# Nanobody mutants against an ImmA/IrrE family metallo-endopeptidase

Target, an ImmA/IrrE family metallo-endopeptidase from Nocardioides: MVDPIHVFRDPRRHRHHPWRVFGTYRDWRLVWTDDLPDGQWGLTSFDERRVYLANGLDEAERRCTIAHETQHIVRGPCAPDRRMREELIIDRKVGRLLAPSIRWIGHALAWHQADHEKAAWELWVDDDTLAVRLSSLTPRERAYLDEQLATITI

Starting nanobody, numbered sequentially along the chain: EVQLVESGGGLVQPGGSLRLSCAASGFDLGLYVMSWVRQAPGKGLEWVATIIGVRGRKYYVDSVKGRFTISRDNAKKSLYLQMNSLRAEDTAVYYCARGDYNVTDDNDDYLFLHRGQGTLVTVSS

The predicted pose of the binder on its target:
Amino acid sequence: MVDPIHVFRDPRRHRHHPWRVFGTYRDWRLVWTDDLPDGQWGLTSFDERRVYLANGLDEAERRCTIAHETQHIVRGPCAPDRRMREELIIDRKVGRLLAPSIRWIGHALAWHQADHEKAAWELWVDDDTLAVRLSSLTPRERAYLDEQLATITI
Amino acid sequence: EVQLVESGGGLVQPGGSLRLSCAASGFDLGLYVMSWVRQAPGKGLEWVATIIGVRGRKYYVDSVKGRFTISRDNAKKSLYLQMNSLRAEDTAVYYCARGDYNVTDDNDDYLFLHRGQGTLVTVSS
């Protein structure tokens, strides 16, 4: 449940608007599907100029997924033997695009007493996106976050 | 305090199997990016496998795909690497790490800032 004091889901408070960014690629189409392999929420097909999104995702999951697939468009095709590394690079970039403020992250985590699922929801990202963001902090961000959370039990 | 302790290494014949374990404390490993990396004698660190987040998305370096499986047990705060069909070139010290390996476009370097002391795997006839 969103606490009115810590509402970070307002689009007007964000600099990056994934659906708007995807919309600038007018020669690409969005296709909603049930046919993606297990564990995949999205797929970018350069040959078809289509982005596939899984049905049944919640709002933050869709937001993160379209941001991720759009980064495939931005970065272009990659060689098959570099695909896994490309996915990790894009995951990290999406985390910084959608949850850029270490201050907001600190507030959300402190408010929810380090309940990462509730913090991710409040930050308008999915759980995996928050996990990647927290696993790729700069040294300054890590120091800030450690200080902010020093008084709570994790 | 974040602590990671690897175990399960040993001497094994080519074609054999080992299961490495990593005991984590001081954080909820199911909510972070967790990786296995290895260092062969006289070589640098090589990323091996990564498991991400609640969904447990898994990534592997090409040389181990189909042979190694990363997994975790959040209740036991443990990360695992099941290694099958071992080869001599798999000989290395294996480390459990919190964080990503070299995920930037500009190849700036990875930083596995939290890793354990490692566990030695030797594959030899």

None of these binders was made or assayed, and all structures and binding effects are predictions.

## R to G at position 55

In the model, R to G at position 55 seemed not to matter for binding. This CDR2 arginine had formed a salt bridge with target D128, rested against target W41 and made backbone hydrogen bonds with target G39 and D128. Glycine kept no lasting contact, so these interactions were apparently dispensable. The starting sequence remained the working design.

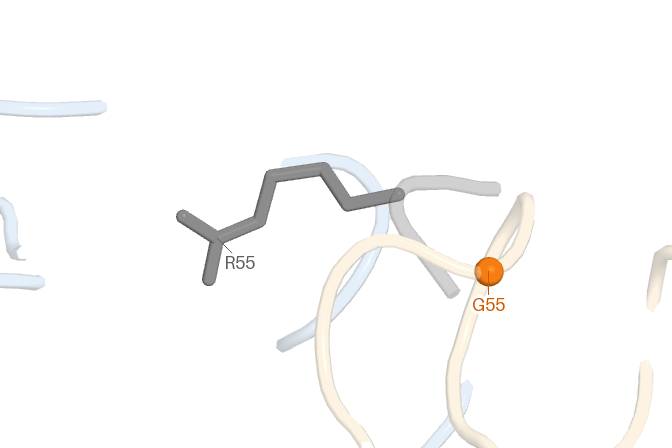
R to G at position 55, with the old binder laid onto the new pose, the old side chain in gray and the new in orange; target residues, blue in close-ups, are too distant to appear here. In every panel, a dashed line is a polar contact in that particular model; the discussion ignores those that don't recur across predictions.

## R to H at position 57

Predicted affinity following R to H at position 57 turned out far lower. The arginine, also in CDR2, had formed salt bridges with target D91 and D128, and the mutant could not be placed reliably on the target. Histidine, shorter and mostly uncharged, probably could not engage these carboxylates. The mutation was dropped.

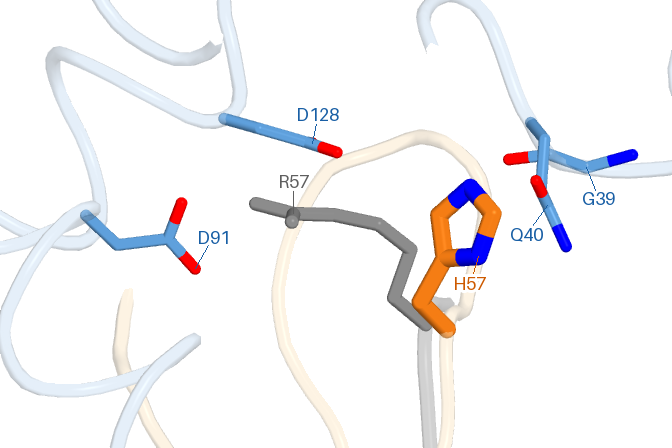
R to H at position 57, laid onto the earlier pose, with target G39, Q40, D91 and D128.

## N to K at position 102

N to K at position 102 was expected to weaken binding. Neither residue at this CDR3 position touched the target consistently, so local contacts did not explain the result. The nanobody moved, gaining contacts with target M84 and L88 while its V33 lost contact with target V132 and a hydrogen bond to target S135. Asparagine stayed.

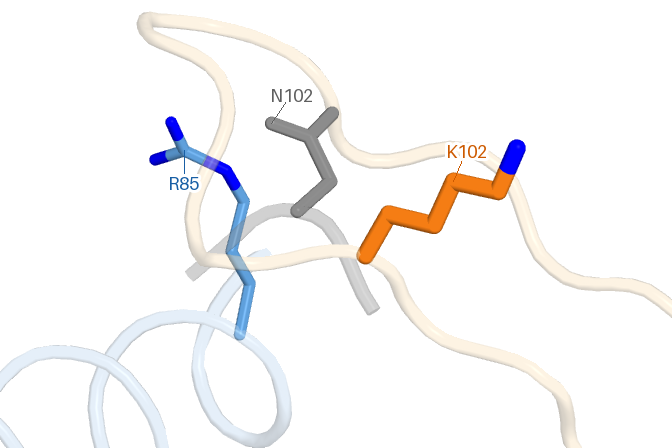
N to K at position 102, with target R85.

## I to T at position 52

I to T at position 52 seemed to hurt modelled binding. The CDR2 isoleucine had lain against target V132, whereas threonine only grazed target D91. The nanobody also repositioned, taking its V33 off target V132 and S135. A smaller, more polar side chain may have suited this hydrophobic contact less well, and it was not kept.

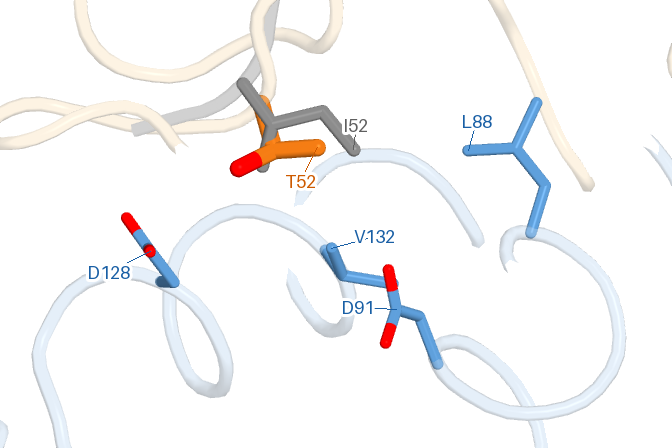
I to T at position 52, with target L88, D91, D128 and V132.

## T to S at position 104

Computed affinity after T to S at position 104 came out higher. The CDR3 threonine had only brushed target R85, I89 and R92, while serine made a backbone hydrogen bond to R85. The nanobody settled differently, bringing its L31, T50 and I52 against target A131, M84 and L88, respectively. Its Y32 left target H116, and its V33 lost target V132 and the hydrogen bond to target S135.

Removing threonine's methyl branch may have let the loop backbone approach the target helix. This mutant became the working design.

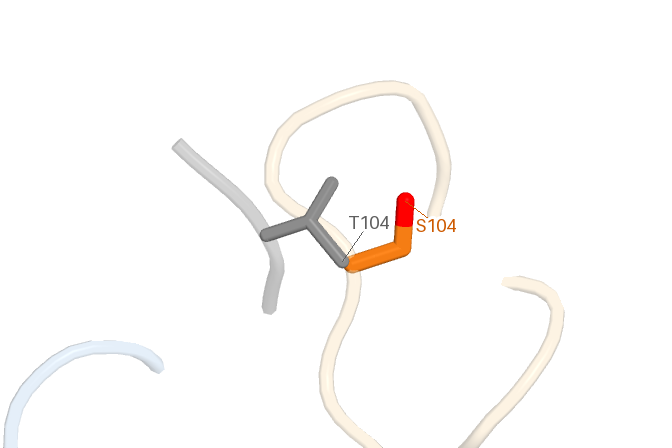
T to S at position 104, with the old binder laid onto the new pose and no target residue near enough to draw.

## D to E at position 105

D to E at position 105 was expected to leave binding as it was. In the working design, this CDR3 aspartate lay at the fringe of target R82, R85 and I89. The longer glutamate formed a salt bridge with target R75, made backbone hydrogen bonds to R82 and R85, and leaned on I89. These extra contacts brought no clear predicted benefit, and aspartate stayed.

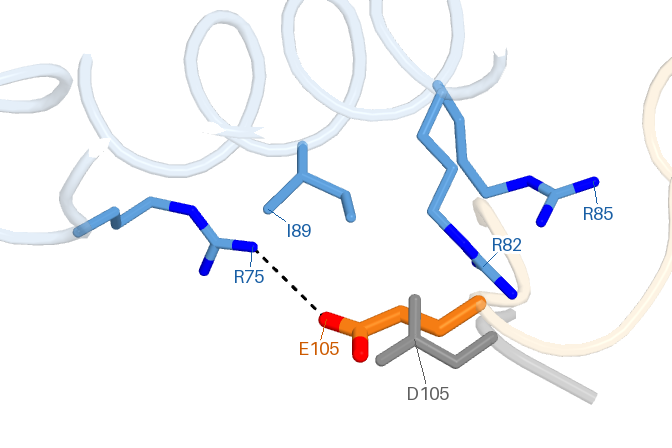
D to E at position 105, with target R75, R82, R85 and I89.

## R to I at position 57

R to I at position 57 seemed to hurt predicted binding severely. The arginine now paired with target E87 and D91, and isoleucine exchanged both salt bridges for a glancing contact with target D128. The nanobody moved, regaining its earlier V33 contacts but losing those recently gained by L31, T50 and I52. As with histidine, the likely cause was the loss of a long, positive side chain beside acidic residues. The mutation was discarded.

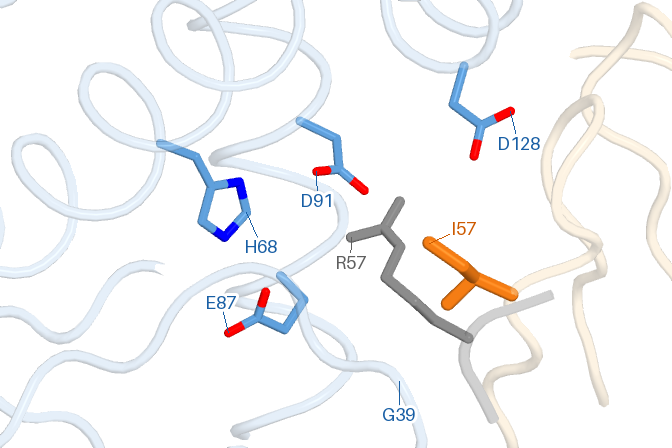
R to I at position 57, with target G39, H68, E87, D91 and D128.

## L to M at position 31

Predicted affinity following L to M at position 31 was essentially unchanged. Both residues at this CDR1 position sat against target A131, suggesting that either medium-sized hydrophobic side chain could serve. The working design kept leucine.

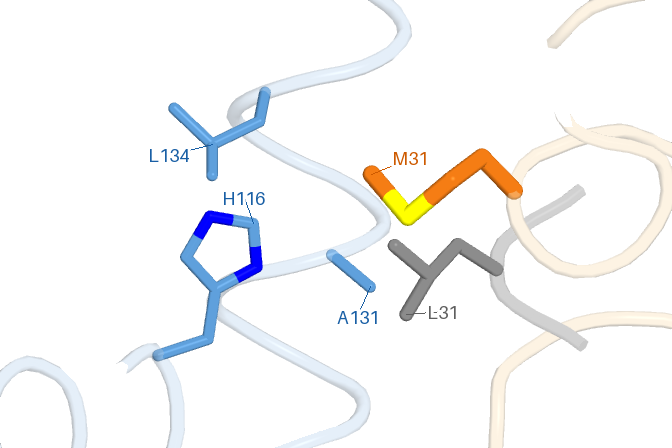
L to M at position 31, with target H116, A131 and L134.

## Y to W at position 59

Y to W at position 59 was expected to make little difference to binding. The CDR2 tyrosine had covered target M84 and E87, and tryptophan preserved both contacts while extending to target R83. Binder R55 also regained its hydrogen bond to the target G39 backbone. Either aromatic side chain apparently fitted this helix surface, and tyrosine was retained.

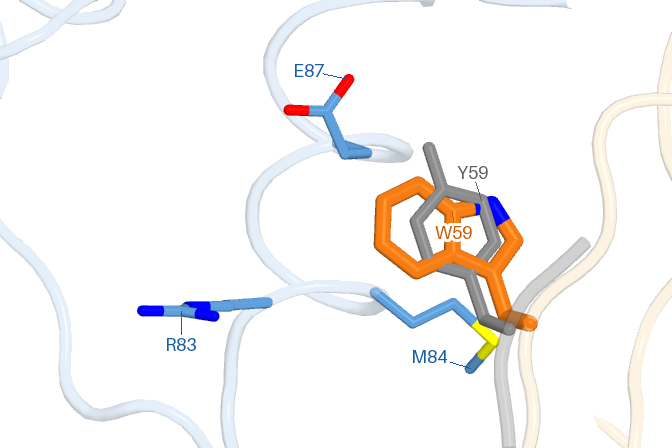
Y to W at position 59, with target R83, M84 and E87.

## R to W at position 55

In the model, R to W at position 55 seemed to harm binding greatly. Tryptophan kept the contact with target W41 and the backbone hydrogen bond to target D128, but lost the salt bridge. Glycine had lost that bridge without penalty in the starting design, so the bulky ring was a likelier cause than the missing charge. Arginine stayed.

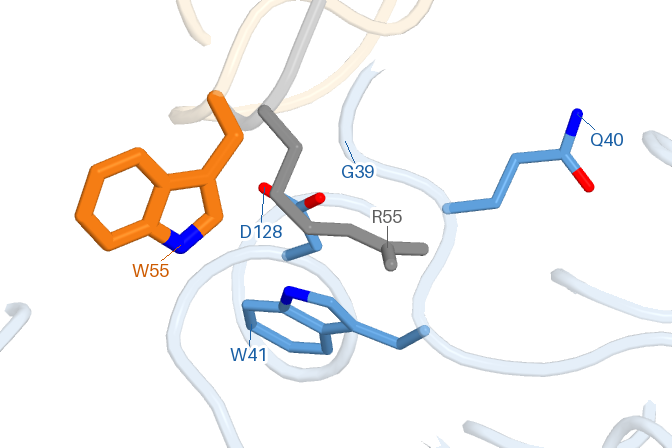
R to W at position 55, with target G39, Q40, W41 and D128.

## D to N at position 100

Computed affinity following D to N at position 100 turned out higher. The CDR3 aspartate had only skimmed target S135, and asparagine made similarly faint contact with target L88 and S135. Nearby, binder N102 gained a hydrogen bond to target R92. The benefit may therefore have been indirect, with removal of a negative charge letting the loop sit more favorably. The mutation joined S104 in the working design.

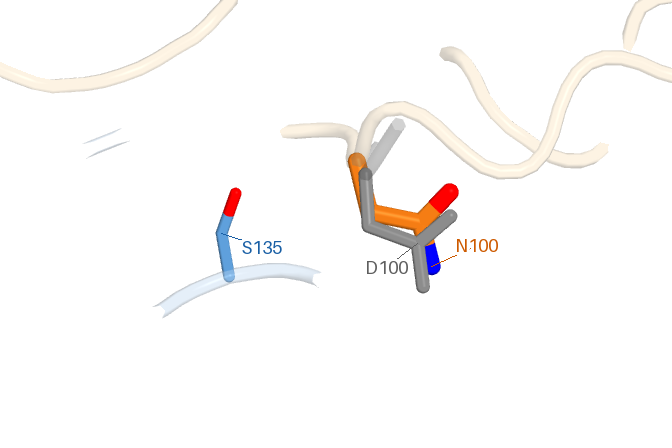
D to N at position 100, with target S135.

## Y to F at position 110

Y to F at position 110 was predicted to leave binding about the same. Phenylalanine preserved this CDR3 residue's contact with target L88 and added target R85, while binder N102 lost its hydrogen bond to target R92. The tyrosine hydroxyl appeared unnecessary, but the mutation was not carried forward.

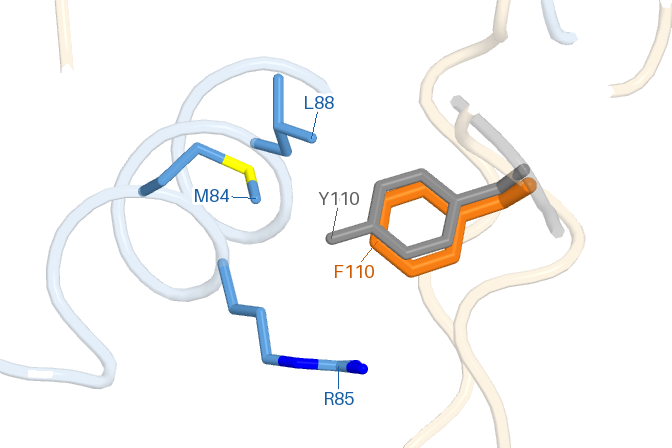
Y to F at position 110, with target M84, R85 and L88.

## D to S at position 109

D to S at position 109 seemed not to affect modelled binding. Neither residue made a persistent contact with the target, consistent with a CDR3 position outside the interface. The working design was left alone.

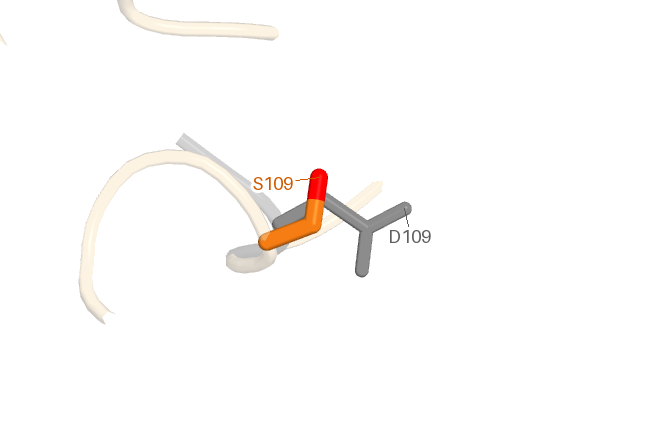
D to S at position 109, with no target residue near enough to draw.

## R to Y at position 55

Predicted affinity after R to Y at position 55 came out much lower. Tyrosine lost the salt bridge to target D128, yet touched target W41, D127 and D128 and made backbone hydrogen bonds with both aspartates. Binder R57 even gained a salt bridge to D128. The contacts alone did not explain the drop, although the glycine and tryptophan results also pointed to poor tolerance of aromatic bulk. The mutation was dropped.

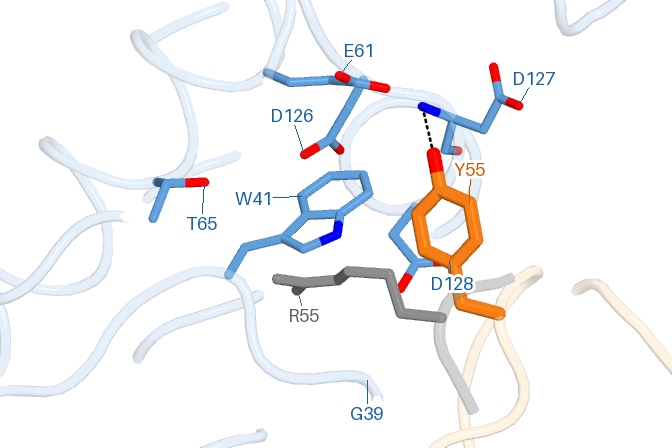
R to Y at position 55, with target residues including G39, W41, D127 and D128.

## R to H at position 57, alongside N100 and S104

R to H at position 57, now made in the updated working design, was expected to weaken binding sharply. Arginine had bridged target E87 and D91, and with histidine the model again found no dependable placement. The two CDR3 mutations evidently did not relieve the need for arginine, which stayed.

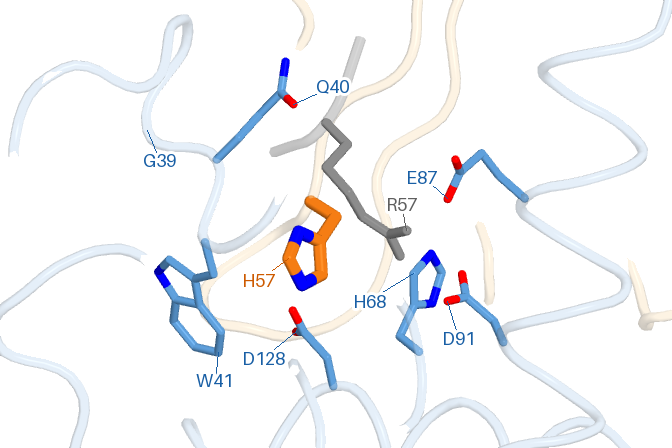
R to H at position 57, laid onto the earlier pose, with target residues including E87, D91 and D128.

## Y to R at position 59

Y to R at position 59 seemed very damaging to predicted binding. Arginine gave up tyrosine's contact with target M84 and formed salt bridges with target E87 and D91. The nanobody rearranged, and its R57, L31 and I52 lost their respective links to target E87, A131 and L88. The new arginine may have competed with R57 while removing a useful aromatic surface. It was not kept.

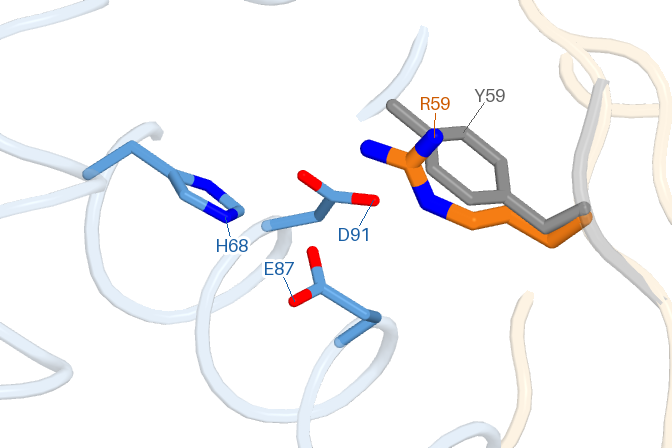
Y to R at position 59, with the old binder laid onto the new pose, and target H68, E87 and D91.

## Final design: D to N at position 100 and T to S at position 104

The best design carried these two mutations and was predicted to bind far better than the starting nanobody. Its interface was modelled with moderate confidence.

Final sequence: EVQLVESGGGLVQPGGSLRLSCAASGFDLGLYVMSWVRQAPGKGLEWVATIIGVRGRKYYVDSVKGRFTISRDNAKKSLYLQMNSLRAEDTAVYYCARGNYNVSDDNDDYLFLHRGQGTLVTVSS

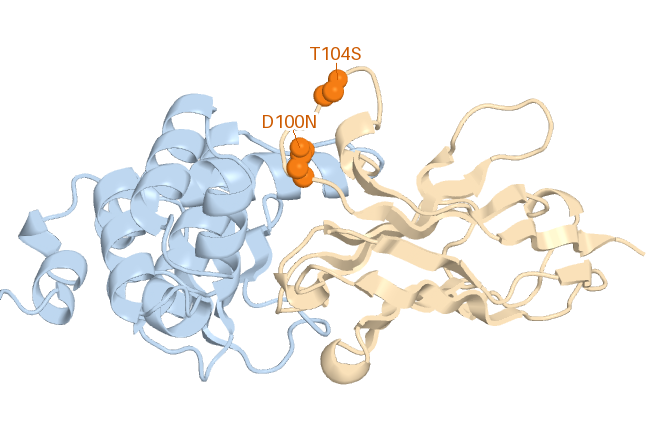
The whole final complex, with the target in pale blue, the binder in pale orange and the mutated side chains N100 and S104 as orange spheres.

The predictions favored a binder that covered the target helix from M84 to R92 while also reaching target D128. The clearest preference was for binder R57, whose long, positive side chain paired with target E87 and D91. Around it, they favored an aromatic residue at binder position 59, over target M84 and E87, and hydrophobic isoleucine at 52, against target L88. Binder Y101, V103 and Y110 also surrounded L88, although the first two were never varied.

In CDR3, the predictions preferred small serine at 104 and neutral asparagine at 100 and 102. Binder positions 31, 105 and 110 tolerated conservative changes, 109 accepted serine, and 55 accepted arginine or glycine. The changes they disfavored were histidine or isoleucine at 57, large aromatics at 55, arginine at 59, threonine at 52 and lysine at 102.